The target is the tail assembly chaperone protein.

Target sequence: MKDTVVINGKDVEVEVTAYTMLIYEDTFKGHSFLRDADRVLVKNLNDVKFGSAVKLLWAAAKTADDTISNFKTWSRDVSIKDAISATDTIIELIVDSLKGDSPKVTATAT

Starting antibody Fv, with the heavy chain (HC) and light chain (LC) each numbered sequentially: VH: EVQLVQSGAEVKKPGASVKVSCKASGYTLTDYVMHWVRQAPGQGLEWIGYISPLLDIQTYARKFQGRVTMTADTSTSTVYMELSSLRSEDTAVYYCARLLTSGLRAFGYWGQGTLVTVSS VL: DVQVTQSPSSLSASVGDRVTITCRSSQSTDGPLNPNDISWYLHKPGKAPQLLIYEISKRASGVPDRFSGSGSGTDFTLTISSLQPEDFATYYCQQWYFRKYTFGQGTKVEIK

Modelled complex:
């Protein structure tokens, strides 16, 4: 599942697959991909866990483009506002990946 | 005590814009997102979207994307909702609303409502 | 987007009657990142909506215990065990789904 988010005024490709979950948990020892996604899916947006938002965004961007830098380097240039704004797109991609048969994949194949 | 006080009724012509204000008191504006909900005559409640005054981030319902703009002024504890390209079906009472608590998904506090009438 | 359908659209009842209103969501609450959270509101003309029930079955502060909520999956109910004169109003269910909110079309409860 692929989509695009805006980071620093530029379109950044994001993708969520099983690979995203693997690189997330390999990169962020002791963190669960699904639990951290749940912590970003908050009721009041002001309560979002910034660390989880930036990590999820990086893992999805890294999945779409393996040439981006490691998390520490890449995150230095990502604004907090952009990371939080991207969370709806990232969460939708995660949910679509968990469902298996995404209507979004069928629609984009026109 | 949490209170949300809205601006007065507006009468507009089709194609104009309207900007409704919601002044918050009894809490710090930046602690919660502010939602907007409307009700057209004879119709049900309809969610428009929200703004985070802390983050200046907005989420709008698909129906309103491209026509609604929400802003906040933290110095006056006020949130604004502007709806452009008005049509007669935009005639409604517009409410601002806040979550009961930050851990819930239910609107516990509501403004008194602002009637916006769009007529030729 | 999630759709939420209430039934009935309206009903007539007498004081003391048991009233049941249903709300059906197009999306199930089953799943690790698919939380369905249903709230219920009372709305009278000229007043702001009033929260009755949140998180499917929890009464808001000051709401009488004649109001109860239940349900799971896609099907949810609001029950008024013994209708009172102040309960004649329009009732709305509301669903949260991935930071977006959808209201049912409303159920008007009228005096018979």
């Amino acid at each position: 599942m692929k989509d695009t988010v805006v980071i620093n005024g530029k379109d950044v490709e994001v993708e969520v697959t099983a690979y995203t979950m693997l690189i997330y948990e390999d990169t962020f020892k002791g963190h669960s991909f699904l639990r951290d996604a749940d912590r970003v899916l908050v009721k009041n947006l002001n309560d979002v866990k910034f660390g989880s938002a930036v990590k999820l965004l990086w893992a999805a961007a890294k999945t779409a483009d393996d040439t981006i830098s490691n998390f520490k380097t890449w995150s230095r240039d990502v604004s907090i506002k952009d990371a939080i704004s991207a969370t709806d797109t990232i969460i939708e991609l995660i949910v679509d990946s968990l469902k298996g048969d995404s209507p979004k994949v069928t629609a984009t194949a026109t | 005590e949490v209170q949300l006080v809205q601006s007065g009724a507006e009468v507009k012509k089709p194609g104009a814009s309207v900007k409704v204000s919601c002044k918050a008191s009894g809490y710090t504006l930046t602690d919660y997102v502010m939602h907007w909900v409307r009700q057209a005559p004879g119709q049900g409640l309809e969610w428009i979207g929200y703004i985070s005054p802390l983050l200046d981030i907005q989420t709008y319902a698909r129906k309103f994307q491209g026509r609604v703009t929400m802003t906040a002024d933290t110095s006056t504890s006020t949130v604004y909702m502007e709806l452009s390209s008005l049509r007669s079906e935009d005639t409604a009472v517009y409410y601002c609303a806040r979550l009961l608590t930050s851990g819930l998904r239910a609107f516990g506090y509501w403004g008194q409502g602002t009637l916006v009438t769009v007529s030729s | 987007d999630v759709q939420v359908t209430q039934s009935p659209s309206s009903l007539s009842a007498s004081v003391g009657d048991r009233v049941t209103i249903t709300c059906r969501s197009s999306q199930s609450t089953d799943g690790p990142l698919n939380p369905n959270d249903i709230s219920w509101y009372l709305h009278k003309p000229g007043k702001a909506p009033q929260l009755l029930i949140y998180e499917i079955s929890k009464r808001a502060s000051g709401v009488p215990d004649r109001f109860s909520g239940s349900g799971s999956g896609t099907d949810f109910t609001l029950t008024i065990s013994s209708l009172q004169p102040e309960d004649f109003a329009t009732y709305y269910c509301q669903q949260w789904y991935f930071r977006k909110y959808t209201f049912g079309q409303g159920t008007k409860v009228e005096i018979k």

All structures and outcomes described here are computed predictions, not laboratory measurements.

## Variant 1: HC 57 and 103

HC p.Ile57Phe with HC p.Gly103Val scores below the starting design, which remains the parent sequence. HC Ile57 lies against target Leu45, Lys81 and Ile84, while HC Gly103 only grazes target Lys43. Both replacements are bulkier and may crowd the interface, but the variant cannot be placed reliably enough to tell.

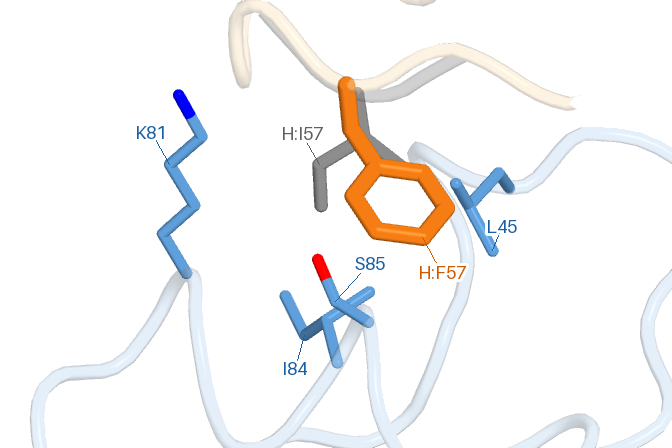
HC p.Ile57Phe is laid onto the parent pose beside target Leu45, Lys81, Ile84 and Ser85, with the old side chain gray, the new one orange and target residues blue. In every panel, a dashed line is a polar contact in that particular model; a bond that most other predictions lack is treated as absent in the text.

## Variant 2: HC 57 and LC 97

Combining HC p.Ile57His and LC p.Tyr97Asp gives a large predicted loss. Histidine brings polarity to a largely hydrophobic contact, and aspartate replaces a ring that brushes target Lys99. The resulting pose is uncertain, and neither substitution can be singled out.

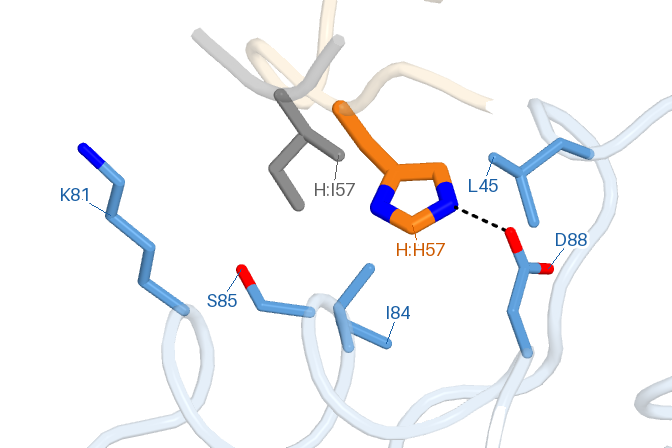
HC p.Ile57His is shown with target Leu45, Lys81, Ile84, Ser85 and Asp88.

## Variant 3: HC 54 and 55

With HC p.Leu54Gln and HC p.Leu55Val, predicted binding is greatly reduced. In the parent, HC Leu54 rests on target Asn46, and HC Leu55 covers target Leu45 and Ile84. A polar glutamine and a shorter valine may leave this patch less well covered, although there is no dependable pose to confirm it.

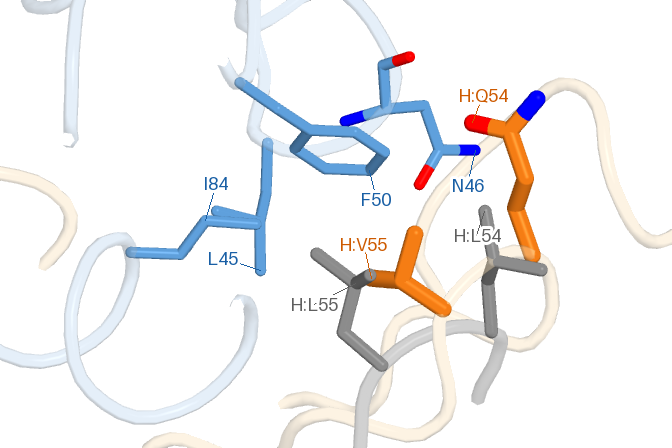
HC p.Leu54Gln and p.Leu55Val appear beside target Leu45, Asn46, Phe50 and Ile84.

## Variant 4: HC 105

HC p.Arg105Ala comes out far ahead in the prediction. The arginine presses against target Lys43, bringing like charges together. Alanine keeps the contact without the charge, and the same lysine now forms a salt bridge with LC Asp37 and meets the ring of LC Trp96. Removing the arginine probably relieves repulsion and lets these better partners engage. This variant becomes the parent sequence.

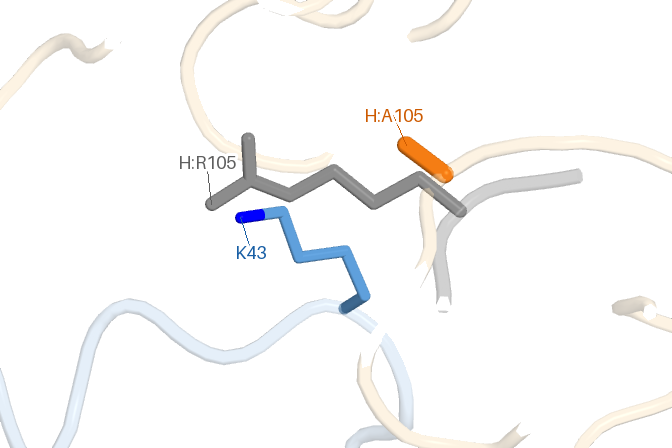
HC p.Arg105Ala is shown next to target Lys43.

## Variant 5: HC 33 and LC 99

HC p.Val33Ala plus LC p.Arg99Leu scores far below the parent sequence. LC Arg99 forms a salt bridge with target Asp88, hydrogen-bonds to target Thr87 and the Val40 backbone, and leans on target Leu45. Leucine touches target Leu41, Val42 and Asp88 but cannot supply those polar bonds. HC Ala33 keeps the backbone bond to target Asn44 while losing valine's contact with target Leu45. New interactions, including a salt bridge from LC Lys100 to target Asp88, apparently fail to compensate.

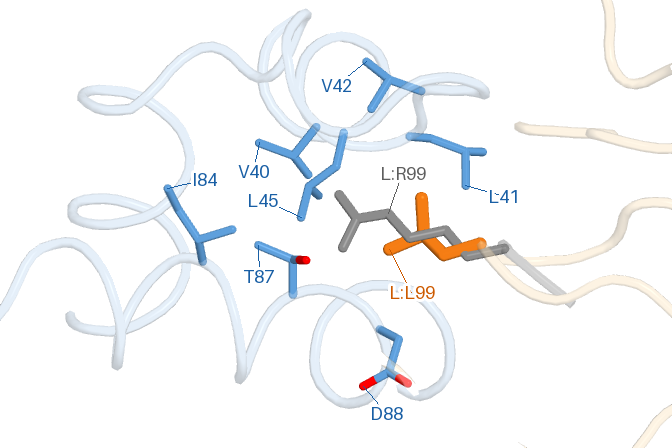
LC p.Arg99Leu is drawn among target Val40, Leu41, Val42, Leu45, Thr87 and Asp88.

## Variant 6: LC 96 and 97

Together, LC p.Trp96Phe and LC p.Tyr97Asn are expected to reduce affinity. The smaller ring at LC 96 still meets target Lys43 but no longer reaches target Leu41. Asparagine drops the hydrogen bond that LC Tyr97 makes to target Lys99 in this parent, and the salt bridge between LC Asp37 and target Lys43 also disappears. Any of these losses could contribute.

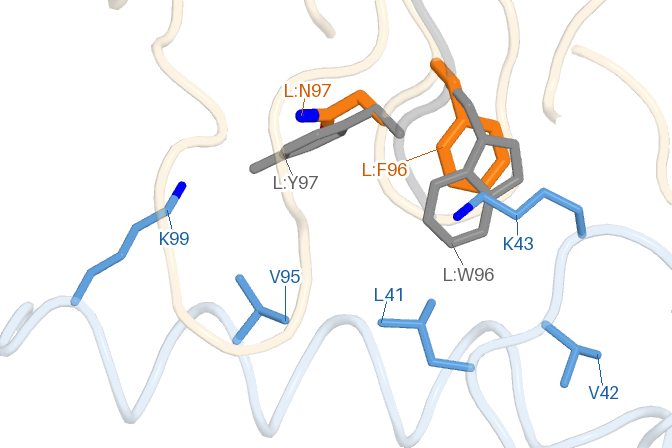
LC p.Trp96Phe and p.Tyr97Asn are shown with target Leu41, Val42, Lys43, Val95 and Lys99.

## Variant 7: HC 32 and LC 99

A large predicted loss follows HC p.Tyr32Ser with LC p.Arg99Leu. Leucine again gives up the arginine's polar network. Either residue at HC 32 only skims target Asn44 and Asn46, yet its neighbors HC Asp31 and Val33 lose their backbone bonds to that stretch. The tyrosine may help hold its loop in shape, though its effect is not isolated.

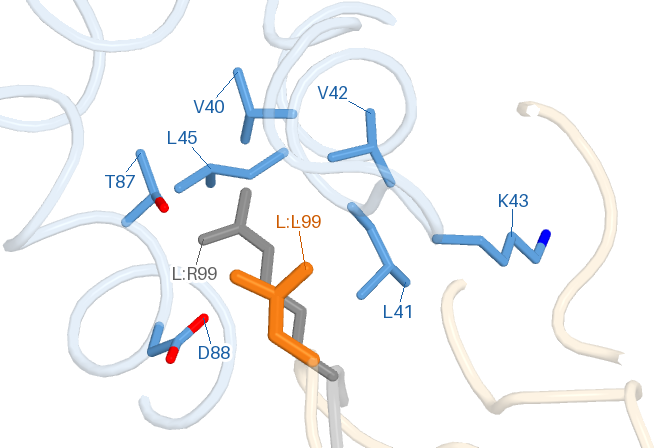
LC p.Arg99Leu appears with target Val40 to Lys43, Leu45, Thr87 and Asp88.

## Variant 8: HC 33

On its own, HC p.Val33Leu comes out behind in the prediction. Leucine lies against target Asn44 and Leu45, but the backbone bond to Asn44 is gone. HC Asp31 also loses its bond to target Asn46, and HC Tyr50 its contact with target Leu45. The larger hydrophobic side chain seems to disturb a close fit around this target segment.

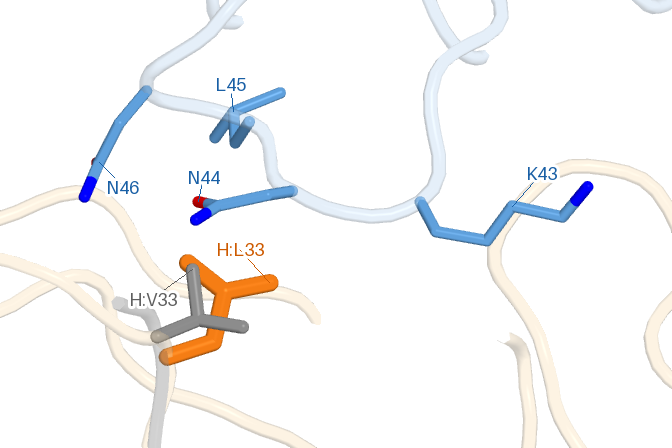
HC p.Val33Leu is shown beside target Lys43, Asn44, Leu45 and Asn46.

## Variant 9: HC 33 and 55

Predicted binding is improved by HC p.Val33Asp with HC p.Leu55Tyr. Aspartate retains valine's contacts, fits against target Asn44 and adds a hydrogen bond to the target Leu45 backbone, which valine's side chain cannot offer. Tyrosine keeps leucine's hold on target Leu45 and Ile84 and extends to target Phe50. Either gain might outweigh the losses, which include the contacts of HC Ser52 and Leu54 with target Asn46. Both substitutions enter the parent sequence.

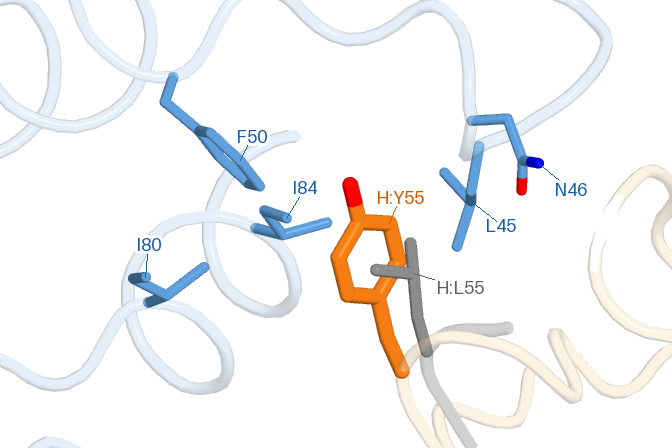
HC p.Leu55Tyr is drawn with target Leu45, Asn46, Phe50, Ile80 and Ile84.

## Variant 10: HC 50 and 56

Pairing HC p.Tyr50Trp with HC p.Asp56Gly brings a predicted loss. Tryptophan contacts target Leu45 as tyrosine does, although HC Asp33 no longer nestles against that residue. Glycine preserves the backbone bond to target Lys81 but removes the salt bridge. The missing charge is a plausible cause, and the larger ring may contribute.

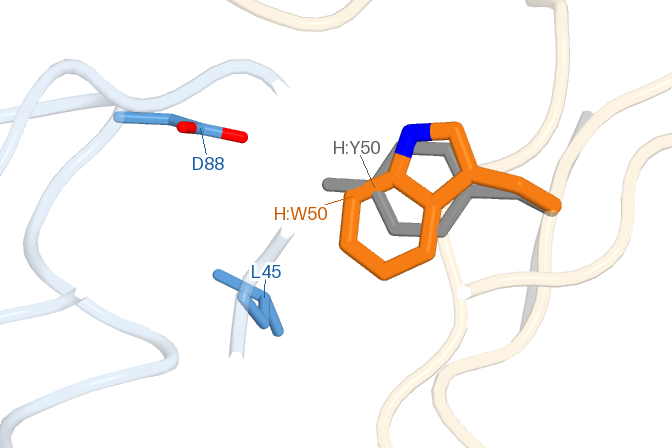
HC p.Tyr50Trp is shown with target Leu45 and Asp88.

## Variant 11: HC 55 and 105

HC p.Tyr55Val and HC p.Ala105Gln together fall far behind in the prediction. Where tyrosine spans target Leu45, Phe50 and Ile84, valine makes only glancing contact with target Leu45 and Lys81. Glutamine, like alanine, meets target Lys43. Lost hydrophobic coverage at HC 55 looks the likelier explanation and fits variant 3, but valine is not tested alone in either.

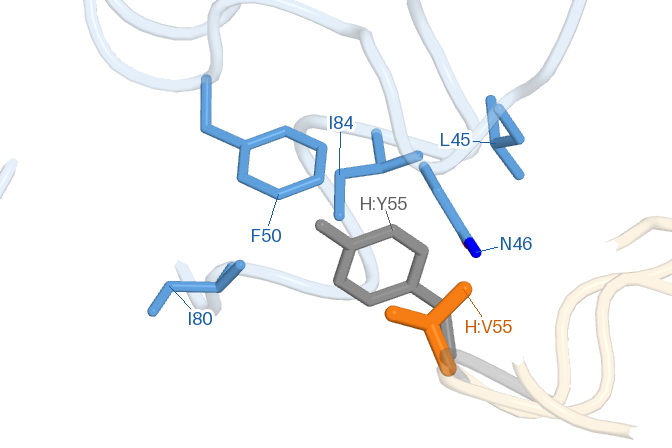
HC p.Tyr55Val appears beside target Leu45, Asn46, Phe50, Ile80 and Ile84.

## Variant 12: HC 103

HC p.Gly103Asp leaves predicted binding essentially unchanged. Aspartate, like glycine, stays at the fringe of target Lys43, and no salt bridge forms. Elsewhere, HC Leu54 regains target Asn46 while HC Tyr55 loses target Phe50. An opposite charge seems to offer little unless positioned to pair, and the parent sequence keeps glycine.

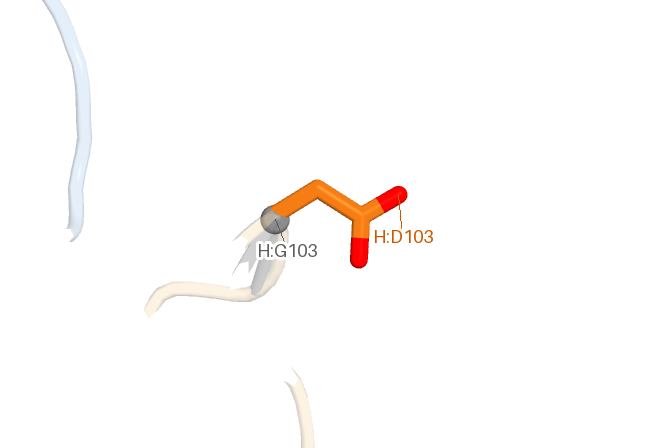
HC p.Gly103Asp is shown with no target residue near enough to draw.

## Variant 13: HC 33 and 59

HC p.Asp33Trp combined with HC p.Thr59His is expected to reduce affinity sharply. HC Asp33 sits snugly against target Asn44 and Leu45, whereas HC Thr59 hardly reaches target Asp88. Tryptophan is plausibly too large for the site, in keeping with leucine's result there, but the modelled complex is too uncertain to show the new contacts.

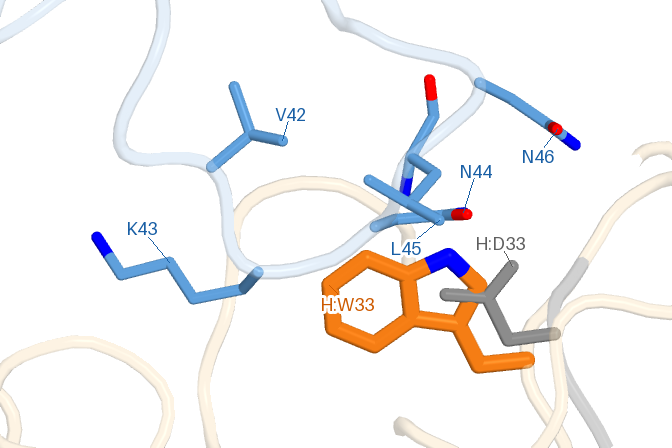
HC p.Asp33Trp is drawn alongside target Val42 to Asn46.

## Variant 14: LC 98 and 101

LC p.Phe98Leu with LC p.Tyr101Phe yields a predicted gain. At LC 98, leucine keeps the contact with target Leu41 and exchanges target Ile91 and Val95 for Glu92. LC Tyr101 only brushes target Lys43, and phenylalanine has no lasting target contact. HC Tyr55 also loses touch with target Phe50. These contacts do not explain the improvement. Both substitutions are carried into the parent sequence.

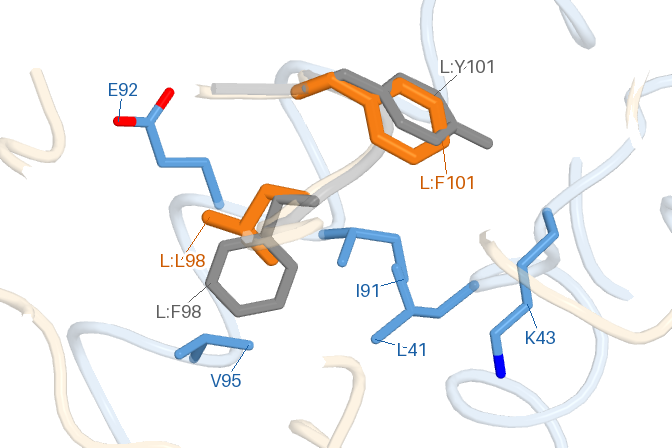
LC p.Phe98Leu and p.Tyr101Phe are shown with target Leu41, Lys43, Ile91, Glu92 and Val95.

## Variant 15: HC 105

HC p.Ala105Glu scores below the parent sequence. Alanine sits against target Lys43, while glutamate scarcely engages it and forms no salt bridge. LC Pro32 also loses contact with target Leu98. Since alanine does better than both arginine and glutamate, the position appears to suit a small, neutral residue more than a long one of either charge.

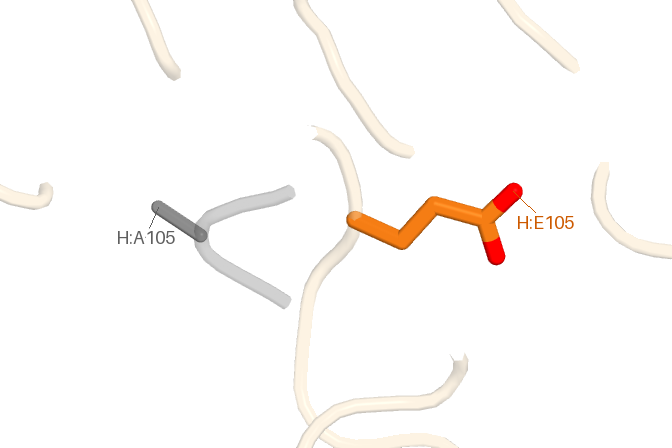
HC p.Ala105Glu is shown with the parent laid onto the new pose and no target residue close enough to draw.

## Variant 16: LC 35 and 99

Predicted binding is reduced with LC p.Pro35Leu and LC p.Arg99Leu. Unlike proline, LC Leu35 reaches target Leu41 and Val95, but LC Leu98 loses its contacts with target Leu41 and Glu92. LC Leu99 touches target Leu41 and Asp88 without arginine's salt bridge or hydrogen bonds. The new hydrophobic contacts probably cannot make up for what is lost.

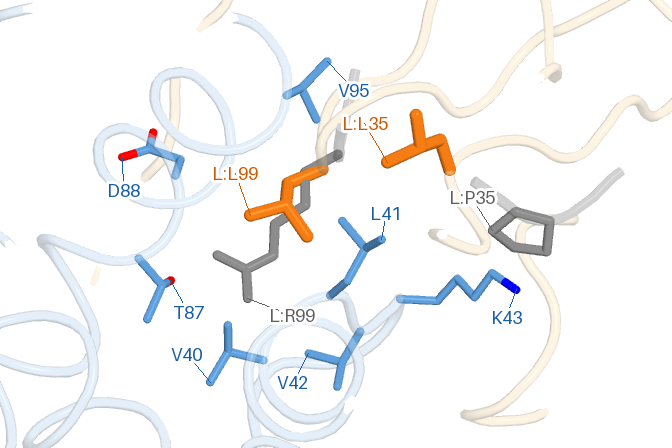
LC p.Pro35Leu and p.Arg99Leu appear with target Val40 to Lys43, Thr87, Asp88 and Val95.

## Variant 17: HC 33 and LC 96

The pair HC p.Asp33Leu and LC p.Trp96Asp comes out far behind in the prediction. Leucine stays against target Asn44 and Leu45 but loses the hydrogen bonds to them, and HC Asp31 and Tyr50 lose the same contacts as in variant 8. LC Asp96 gains a salt bridge to target Lys43 at the expense of tryptophan's broad contact with target Leu41 and Lys43. The charge pair apparently does not offset the combined losses.

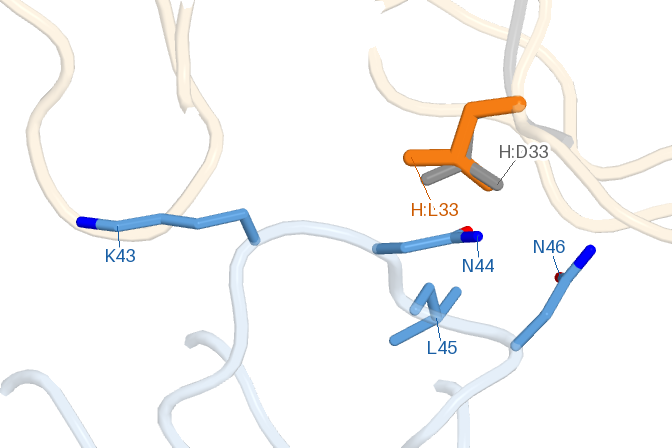
HC p.Asp33Leu is shown beside target Lys43, Asn44, Leu45 and Asn46.

## The resulting design

Variant 14 is the best overall and scores far above the start. It carries HC p.Val33Asp, p.Leu55Tyr and p.Arg105Ala, with LC p.Phe98Leu and p.Tyr101Phe, and its interface is predicted with confidence.

Final sequence: VH: EVQLVQSGAEVKKPGASVKVSCKASGYTLTDYDMHWVRQAPGQGLEWIGYISPLYDIQTYARKFQGRVTMTADTSTSTVYMELSSLRSEDTAVYYCARLLTSGLAAFGYWGQGTLVTVSS VL: DVQVTQSPSSLSASVGDRVTITCRSSQSTDGPLNPNDISWYLHKPGKAPQLLIYEISKRASGVPDRFSGSGSGTDFTLTISSLQPEDFATYYCQQWYLRKFTFGQGTKVEIK

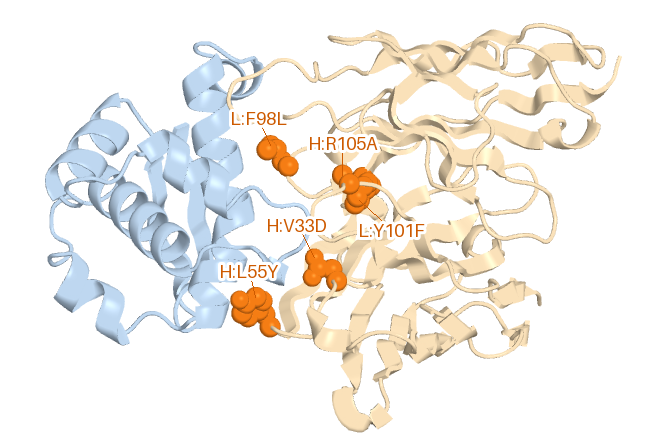
The whole final complex is shown with the target pale blue, the binder pale orange and side chains that differ from the start as orange spheres.

## What the target wants from a binder

The modelled interface centers on target Leu41 to Asn46 and the helical surface from target Lys81 to Lys99. The clearest preference is for a small, neutral residue at HC 105, beside target Lys43. Alanine is the only substitution to give a predicted gain on its own.

Around target Asn44 to Asn46, the predictions favor intact backbone bonds from HC Thr30, Asp31 and Asp33, with a compact side chain that accepts a hydrogen bond at HC 33. They also favor hydrophobic cover of target Leu45 by HC Tyr50, Tyr55 and Ile57, the latter two reaching target Ile84 as well.

The favored charges have well-placed partners: LC Arg99 with target Asp88, and HC Asp56 with target Lys81. The best design also keeps the broad ring of LC Trp96 over target Leu41 and Lys43, and the hydrogen bond from LC Tyr97 to target Lys99. Most of these preferences are inferred from paired substitutions, so HC Asp33 with Tyr55, and LC Leu98 with Phe101, are best retained as pairs.

The predictions argue against arginine or glutamate at HC 105 and bulky hydrophobic residues at HC 33. On paired evidence, they also disfavor valine at HC 55, rings at HC 57, smaller residues at LC 96 and leucine in place of LC Arg99.